Side-chain substitutions in a minibinder against a CRISPR type III-associated protein

The site on this bacterial CRISPR type III-associated protein domain-containing protein posed a mixed chemical problem. Its helices presented nonpolar side chains alongside polar and charged ones, and its loops were rich in arginine. A binder had to cover the nonpolar surface while leaving the charged groups with either a partner or access to water.

Target sequence: MSQNQFIQIELLSDAAFSRGEGTAGVVDVEVEHDQWGLPFLGGKTIRGLLRDSWLSMGPCFPDLSQTALRVFGPEADCDECSILRIGDGVVDDETKQWIQAAETRENHPVSPAAVLEALTDIRRQTSEDRRTGAPARTTLRAVRVIVRGLTLRAPLHWLADPSAEDVRCLSLALLATRHAGLGRNRGRGHIRLTLDGDLEKTRRAAKGGAA

Starting minibinder, 75 residues: MNVDNYSFLEAIEAIEAFFNSGKQYTADEYADVLDAAYRAFDRVKAAPPTEENEDILLRLMRAIRILHVFIELAP

In silico complex, binder last:
């Protein structure tokens, strides 16, 4: 029976998983998306978010310090130093297959740009002058956001079978990690992470019980 | 919990004292403190970035992460 196979990422608000540059003529800040126009959250970003959450709360769980090194690694940049590999958070296979079929059909195929536009919104917002602390001159920027309600899954690859404590450590980090991407102060990036898409399994594992 | 009129340091100290009390609380009680922690975070984030304020932001983010966990684990 396969267990501990993926992290489900539920977008509870709009989210800006930005790629760092805009799309000329469209938006000033763009979200990461694949060739099909489907937004995703990179696996290295997911690992970094989980590691950041663990580092801040880990003193509350000192008996798990060695376990955290095994699960997340000793360094943010050392994926091969841990037993867990985290893939990109992507839409589920059924949704992807539907989109791929719509983009490859002979009659009125849907473009990747249309898919991206269907899953996102463009927001106009101001920026602030951070150097002076004074209110910035008003300049509207076009920022793309992924609309709330999208669910992504990041596959997990365990190089060794996880112990109950390994799963507990991961589950605590999943429950602690509630934001990703840009614009937290604008209400963006609120997420819920669950092990195998099962909140009760995640809670039970975090309490130290069998998942 | 209402810390909206506290200084930044008093606000984070009150939130941290909640954890140091040794009491177990309900999910609703943890959620009330979580709301206060997010409001305090927003206030400090809007202020000029001094070394003290950046430390307070780190302490607030730690508290927020812990409160999210405790809400999920409360009986």
């Amino acid at each position: 029976m396969s267990q501990n196979q993926f992290i489900q990422i539920e977008l509870l608000s709009d989210a800006a998983f930005s790629r760092g540059e805009g799309t000329a003529g469209v938006v000033d800040v763009e979200v990461e998306h694949d060739q099909w126009g489907l937004p995703f959250l990179g696996g290295k970003t997911i690992r970094g978010l989980l590691r950041d959450s663990w580092l801040s709360m880990g003193p509350c769980f000192p008996d798990l310090s060695q376990t955290a090194l095994r699960v997340f690694g000793p360094e943010a940049d050392c994926d091969e130093c841990s037993i867990l590999r985290i893939g990109d958070g992507v839409v589920d296979d059924e949704t992807k297959q539907w989109i791929q079929a719509a983009e490859t059909r002979e009659n009125h195929p849907v473009s990747p740009a249309a898919v991206l536009e269907a899953l996102t919104d463009i927001r106009r917002q101001t920026s602030e002058d951070r150097r002076t602390g004074a209110p910035a001159r008003t300049t509207l920027r076009a920022v793309r956001v992924i609309v709330r309600g999208l669910t992504l899954r990041a596959p997990l690859h365990w190089l060794a079978d996880p112990s109950a404590e390994d799963v507990r450590c991961l589950s605590l980090a999943l429950l602690a990690t509630r934001h990703a991407g840009l614009g937290r102060n604008r209400g963006r990036g609120h997420i819920r992470l669950t092990l195998d898409g099962d909140l009760e399994k995640t809670r039970r594992a975090a309490k130290g019980g069998a998942a | 919990m209402n810390v909206d009129n506290y200084s930044f340091l008093e606000a984070i100290e009150a939130i941290e004292a909640f954890f140091n009390s040794g009491k177990q609380y309900t999910a609703d009680e943890y959620a009330d403190v979580l709301d206060a922690a997010y409001r305090a975070f927003d206030r400090v984030k809007a202020a000029p970035p001094t070394e003290e304020n950046e430390d307070i932001l780190l302490r607030l983010m730690r508290a927020i992460r812990i409160l999210h966990v405790f809400i999920e684990l409360a009986p």

Nothing here was measured: the structures were predicted, and every effect on binding was judged from a model's assessment of the interface.

The starting design engaged the target through helix 3. Binder I66 lay against target M57 and C60, V69 against L175 and A176, and L73 against A206 and K207. Among the binder's polar residues, R62 and R65 hydrogen-bonded to target S56, R65 also to the backbone of D52, and H68 to R178, while E72 formed a salt bridge with R203. Each variant was made from, and compared with, the best design up to that point, called the incumbent.

(1) K45D, in helix 2, scored far above the starting design and became the incumbent. K45 had made no lasting contact with the target, whereas D45 formed a salt bridge with target R184. The binder also shifted, and its L73 gained contact with target F61. Exchanging a positive charge for a negative one beside an arginine probably accounted for the gain, although the altered pose may have contributed.

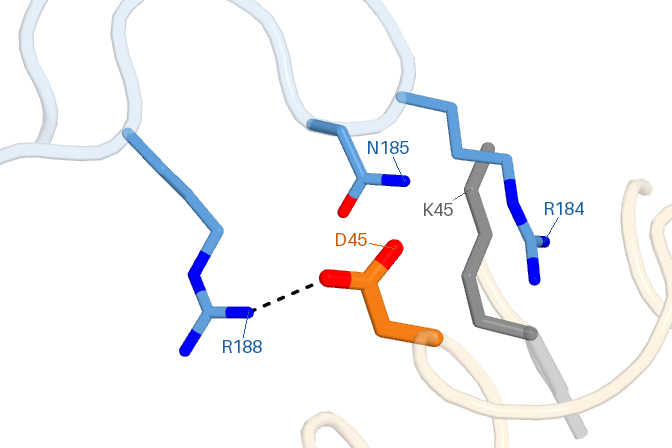
K45D near target R184, N185 and R188, with the old side chain in gray, the new one in orange and target residues in blue. Throughout, dashed lines are the polar contacts of just the one model drawn; the description keeps to bonds found in a majority of the models.

(2) I66W, in helix 3, gave a poorer predicted binder and was not kept. Like isoleucine, tryptophan rested against target M57 and C60, and it added a hydrogen bond to the backbone of S56. Binder V69 gained contact with target M57, but binder L73 lost target F61. The bulky ring may have disturbed the fit further along the helix by more than its hydrogen bond could repay.

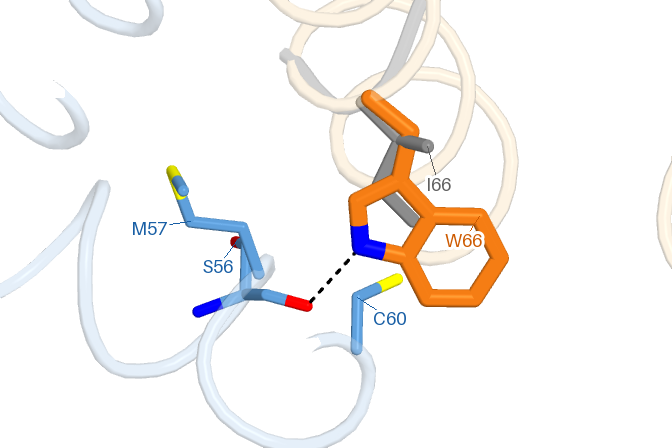
I66W with target S56, M57 and C60.

(3) The helix 2 variant V44I scored about level with the incumbent, so valine stayed. V44 had no consistent partner, while I44 hydrogen-bonded to target R184 through its backbone. That bond did not involve the enlarged side chain and brought no evident benefit.

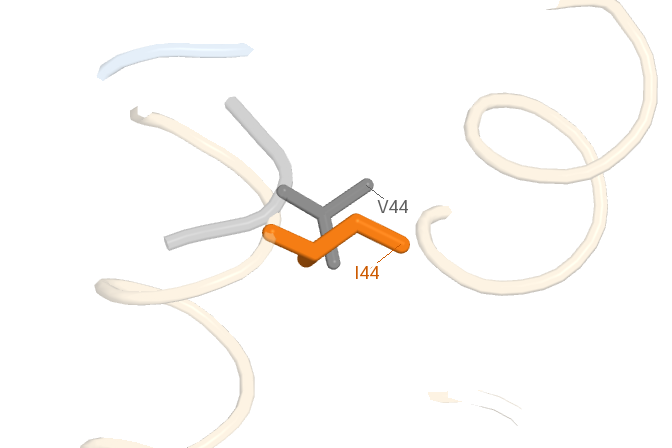
V44I, with no target residue close enough to be drawn.

(4) L73W, in helix 3, scored far below the incumbent and was discarded. Leucine had fitted among target F61, A206 and K207. With tryptophan, the binder could not be placed reliably on the target, so no new contacts could be interpreted. One plausible inference was that the space suited a branched aliphatic group and could not accommodate a large, rigid ring.

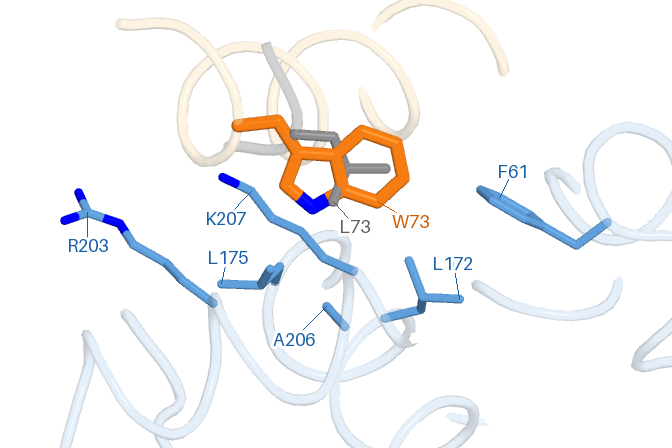
L73W with target F61, L172, L175, R203, A206 and K207.

(5) With H68D in helix 3, the design was a poorer predicted binder, and histidine was retained. H68 had both lain against target R178 and hydrogen-bonded to it. Aspartate stayed in contact but lost the hydrogen bond and formed no salt bridge, while binder V69 picked up target M57. The shorter side chain probably lacked the reach or orientation to make use of its complementary charge.

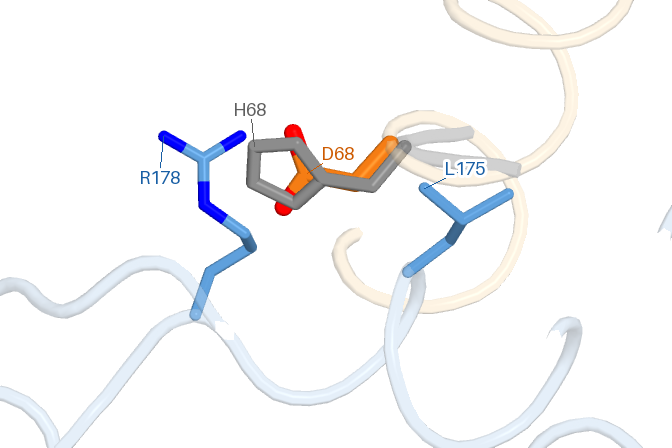
H68D beside target L175 and R178.

(6) D45P scored below the incumbent and was not carried forward. The salt bridge from helix 2 to target R184 gave way to a glancing contact with N185. The pose changed, bringing binder F41 against target R184. Loss of the charge pair was a likely cause, and proline, which lacks a backbone amide hydrogen, may also have strained the helix.

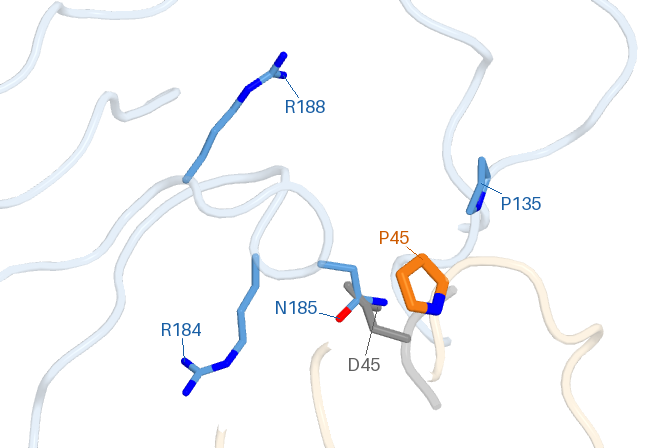
D45P with target P135, R184, N185 and R188.

(7) E54F, in helix 3, was neither a better nor a poorer predicted binder, and the incumbent stood. Glutamate had lain along target R184 and formed a salt bridge with it. In a shifted pose, phenylalanine met target L182 instead, as did binder F41 and M61. The new nonpolar contacts appeared to offset the lost ionic one.

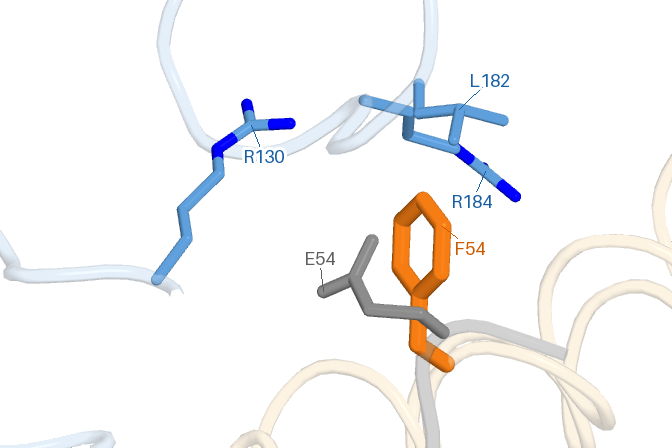
E54F with target R130, L182 and R184.

(8) P75R, at the binder's C-terminus, produced a far better predicted binder and was adopted. Proline had not engaged the target consistently, whereas arginine lay against target R203 despite their like charges. Elsewhere, binder D45 settled against target R184, and binder L73 reached target L172. Charge pairing with R203 could not explain the result. More plausibly, a long, flexible side chain added contact surface, or removing proline let the end of the chain seat better.

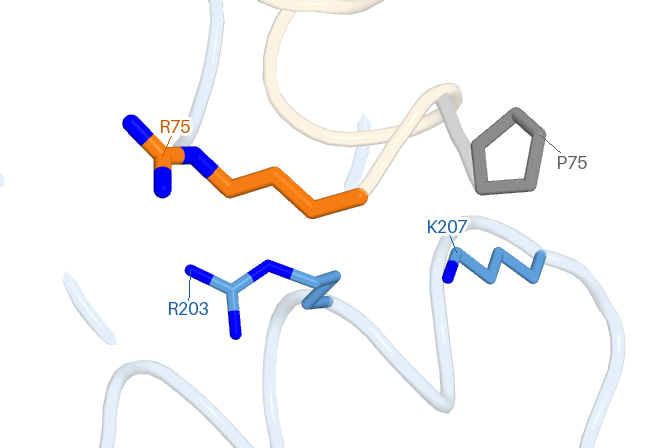
P75R near target R203 and K207, with the old binder laid onto the new pose.

(9) D45I scored far below the new incumbent, and aspartate remained. In that design, D45 held target R184 through a salt bridge, close packing and a backbone hydrogen bond, and it also bonded to the backbone of target N185. Isoleucine merely rested against N185. As the binder moved, its F41 gained target R184, but its Y38 left H179, and its E54 salt bridge and L57 contact with R184 disappeared. The aspartate seemed to position a wider stretch of the interface, which a nonpolar side chain could not do.

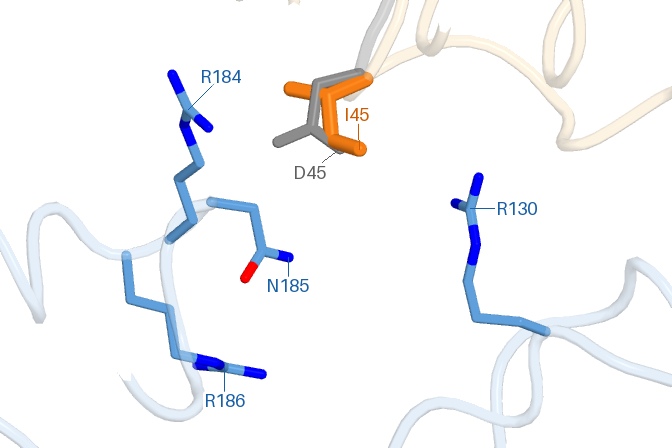
D45I with target R130, R184, N185 and R186.

(10) The L73F variant was a far poorer predicted binder and was set aside. Leucine had contacted target F61, L172, A206 and K207. Phenylalanine kept all but F61 and added a backbone hydrogen bond to K207. Nearby, binder V69 lost target F61 and binder F70 lost C60, and new contacts from binder P49 to T132 and binder R65 to S53 did not compensate. Together with L73W, this suggested that an aromatic ring here kept helix 3 from fitting the nonpolar patch.

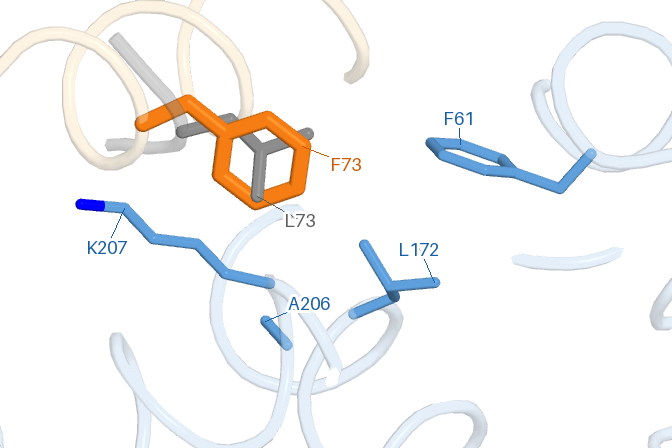
L73F among target F61, L172, A206 and K207.

(11) E72D, in helix 3, scored about the same as the incumbent and was not adopted. Aspartate preserved the contacts with target L175 and R203, including the R203 salt bridge, and added a bridge to R192. Binder R75, however, no longer lay against R203. Either acid appeared adequate here, and the additional salt bridge gave no net advantage.

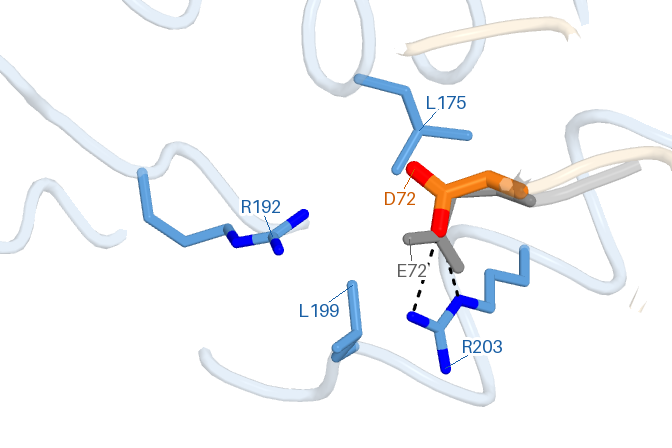
E72D with target L175, R192, L199 and R203.

(12) L58D and R65K, made together in helix 3, scored above the incumbent, and both were carried forward. L58 had lacked a regular partner, whereas D58 formed a salt bridge with target R186. K65 kept the contacts with target S53 and A176 but replaced arginine's hydrogen bonds to S56 and the D52 backbone with a salt bridge to D52. Binder E54 and L57 also engaged target R186, while binder D45 let go of R184. The new charge pairs plausibly drove the gain, but neither substitution could be credited alone.

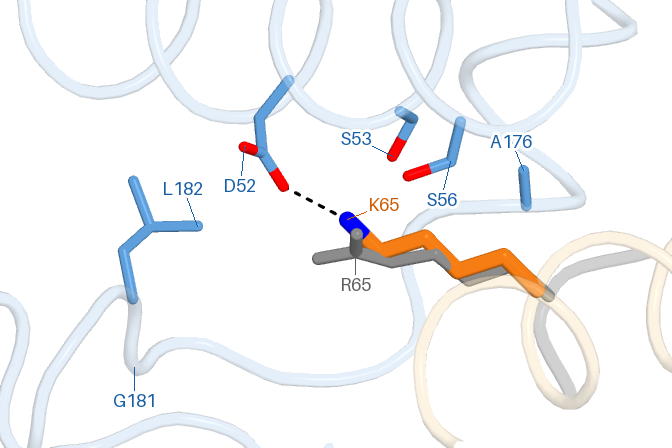
R65K with target D52, S53, S56, A176, G181 and L182.

(13) The paired loop substitutions P49S and R75Q left predicted binding essentially unchanged, and neither was kept. Serine retained proline's contact with target R130 and added hydrogen bonds to the backbones of R130 and R131. Glutamine, like arginine, lay against target R203 and made a backbone hydrogen bond to K207, but without the like charge. Position 75 therefore seemed not to need a positive charge, although opposing effects of the two substitutions could not be excluded.

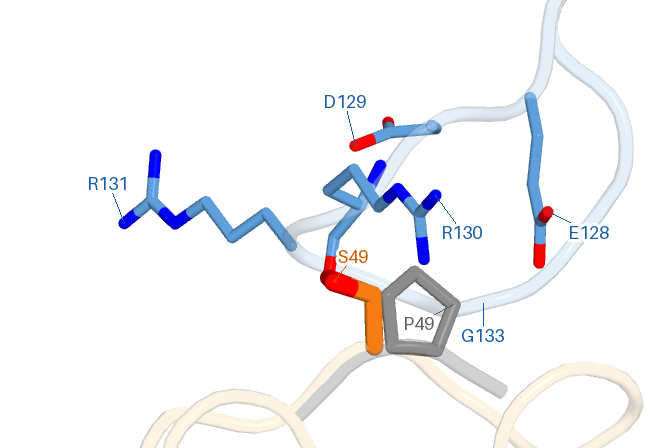
P49S beside target E128, D129, R130, R131 and G133.

(14) D58Q made a poorer predicted binder, so aspartate was retained. The salt bridge to target R186 vanished, and glutamine found no stable contact in its place. Binder E54 also switched its salt bridge from target R186 to R184. This single substitution supported a role for the negative charge at position 58, though it left the contribution of R65K unresolved.

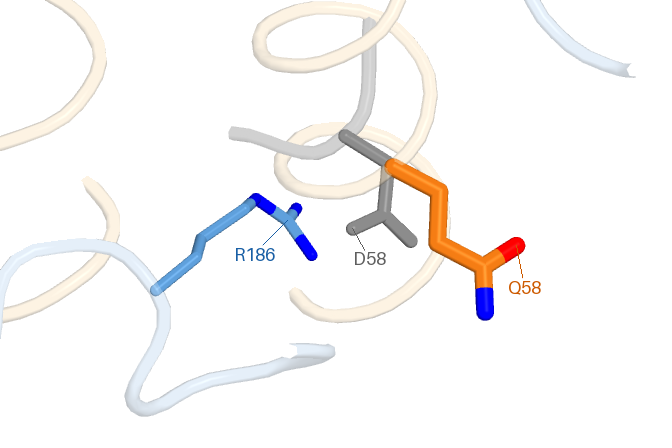
D58Q with target R186.

(15) P49G scored on a par with the incumbent, which was left unchanged. Proline had touched target R130, whereas glycine made no persistent contact. That interaction of the binder loop apparently contributed little, consistent with the neutral result for the variant containing P49S.

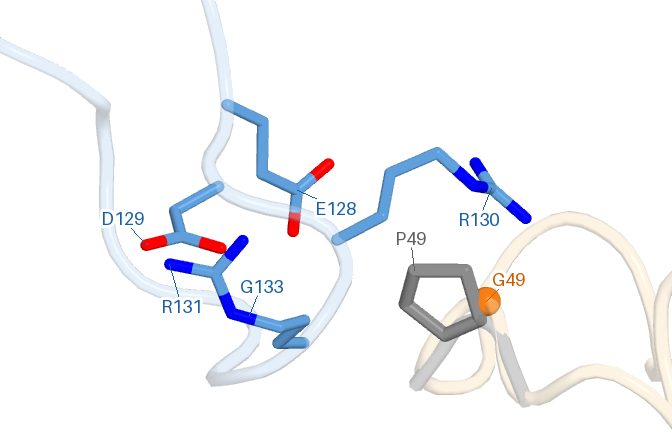
P49G beside target E128, D129, R130, R131 and G133.

(16) Y38H, in helix 2, scored far below the incumbent and was rejected. Tyrosine had rested against target H179 and hydrogen-bonded to it, and histidine maintained neither interaction. Binder F41, E54 and L57 all lost interactions with target R186, while binder M61 gained contact with R184. The longer reach and hydroxyl of tyrosine probably secured H179 and helped to hold the neighbouring contacts in place.

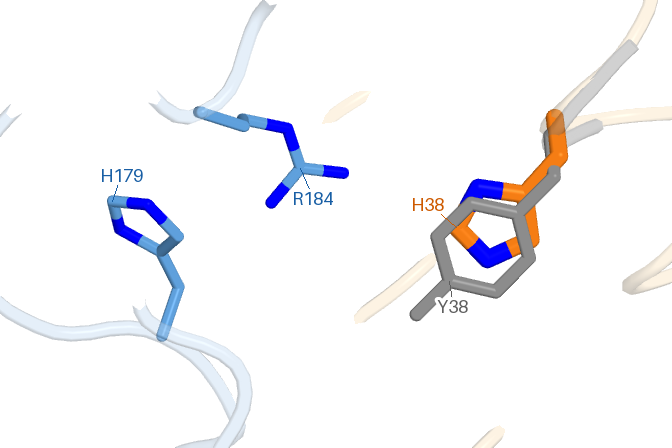
Y38H with target H179 and R184.

The best design overall was variant 12, which carried K45D, L58D, R65K and P75R. It scored far above the starting design, and its interface was predicted with confidence.

Final sequence: MNVDNYSFLEAIEAIEAFFNSGKQYTADEYADVLDAAYRAFDRVDAAPPTEENEDILDRLMRAIKILHVFIELAR

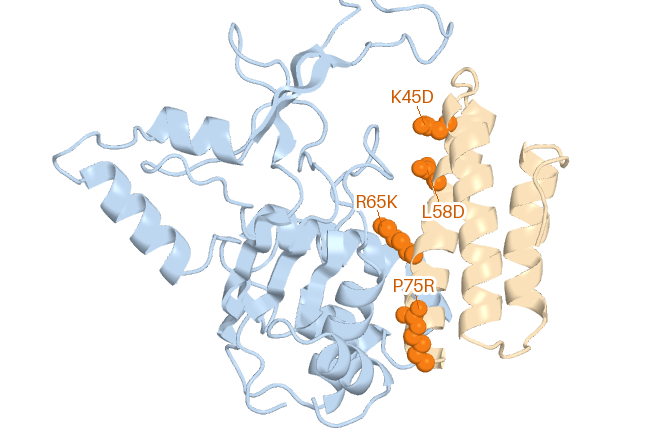
The final complex, with the target in pale blue, the binder in pale orange and the side chains that differ from the start as orange spheres.

Taken together, the predictions favored a nonpolar face on helix 3, with binder I66, V69, F70 and L73 covering target M57, C60, F61, L172, L175, A176 and A206. Around that face, they favored tyrosine at binder position 38 for target H179, histidine at 68 for R178 and aspartate at 58 for R186. Lysine at 65 paired with target D52, although it was never tested alone. Near target R203, either acid served at binder position 72, and a long polar side chain appeared preferable to proline at 75. Aspartate was the best residue tried at 45, even though its salt bridge to target R184 was absent from the final model. Binder positions 44, 49 and 54 tolerated the substitutions tried. The predictions argued against aromatic rings at 73, tryptophan at 66, the shorter replacements tried at 38 and 68, and removing the acid at 45 or 58.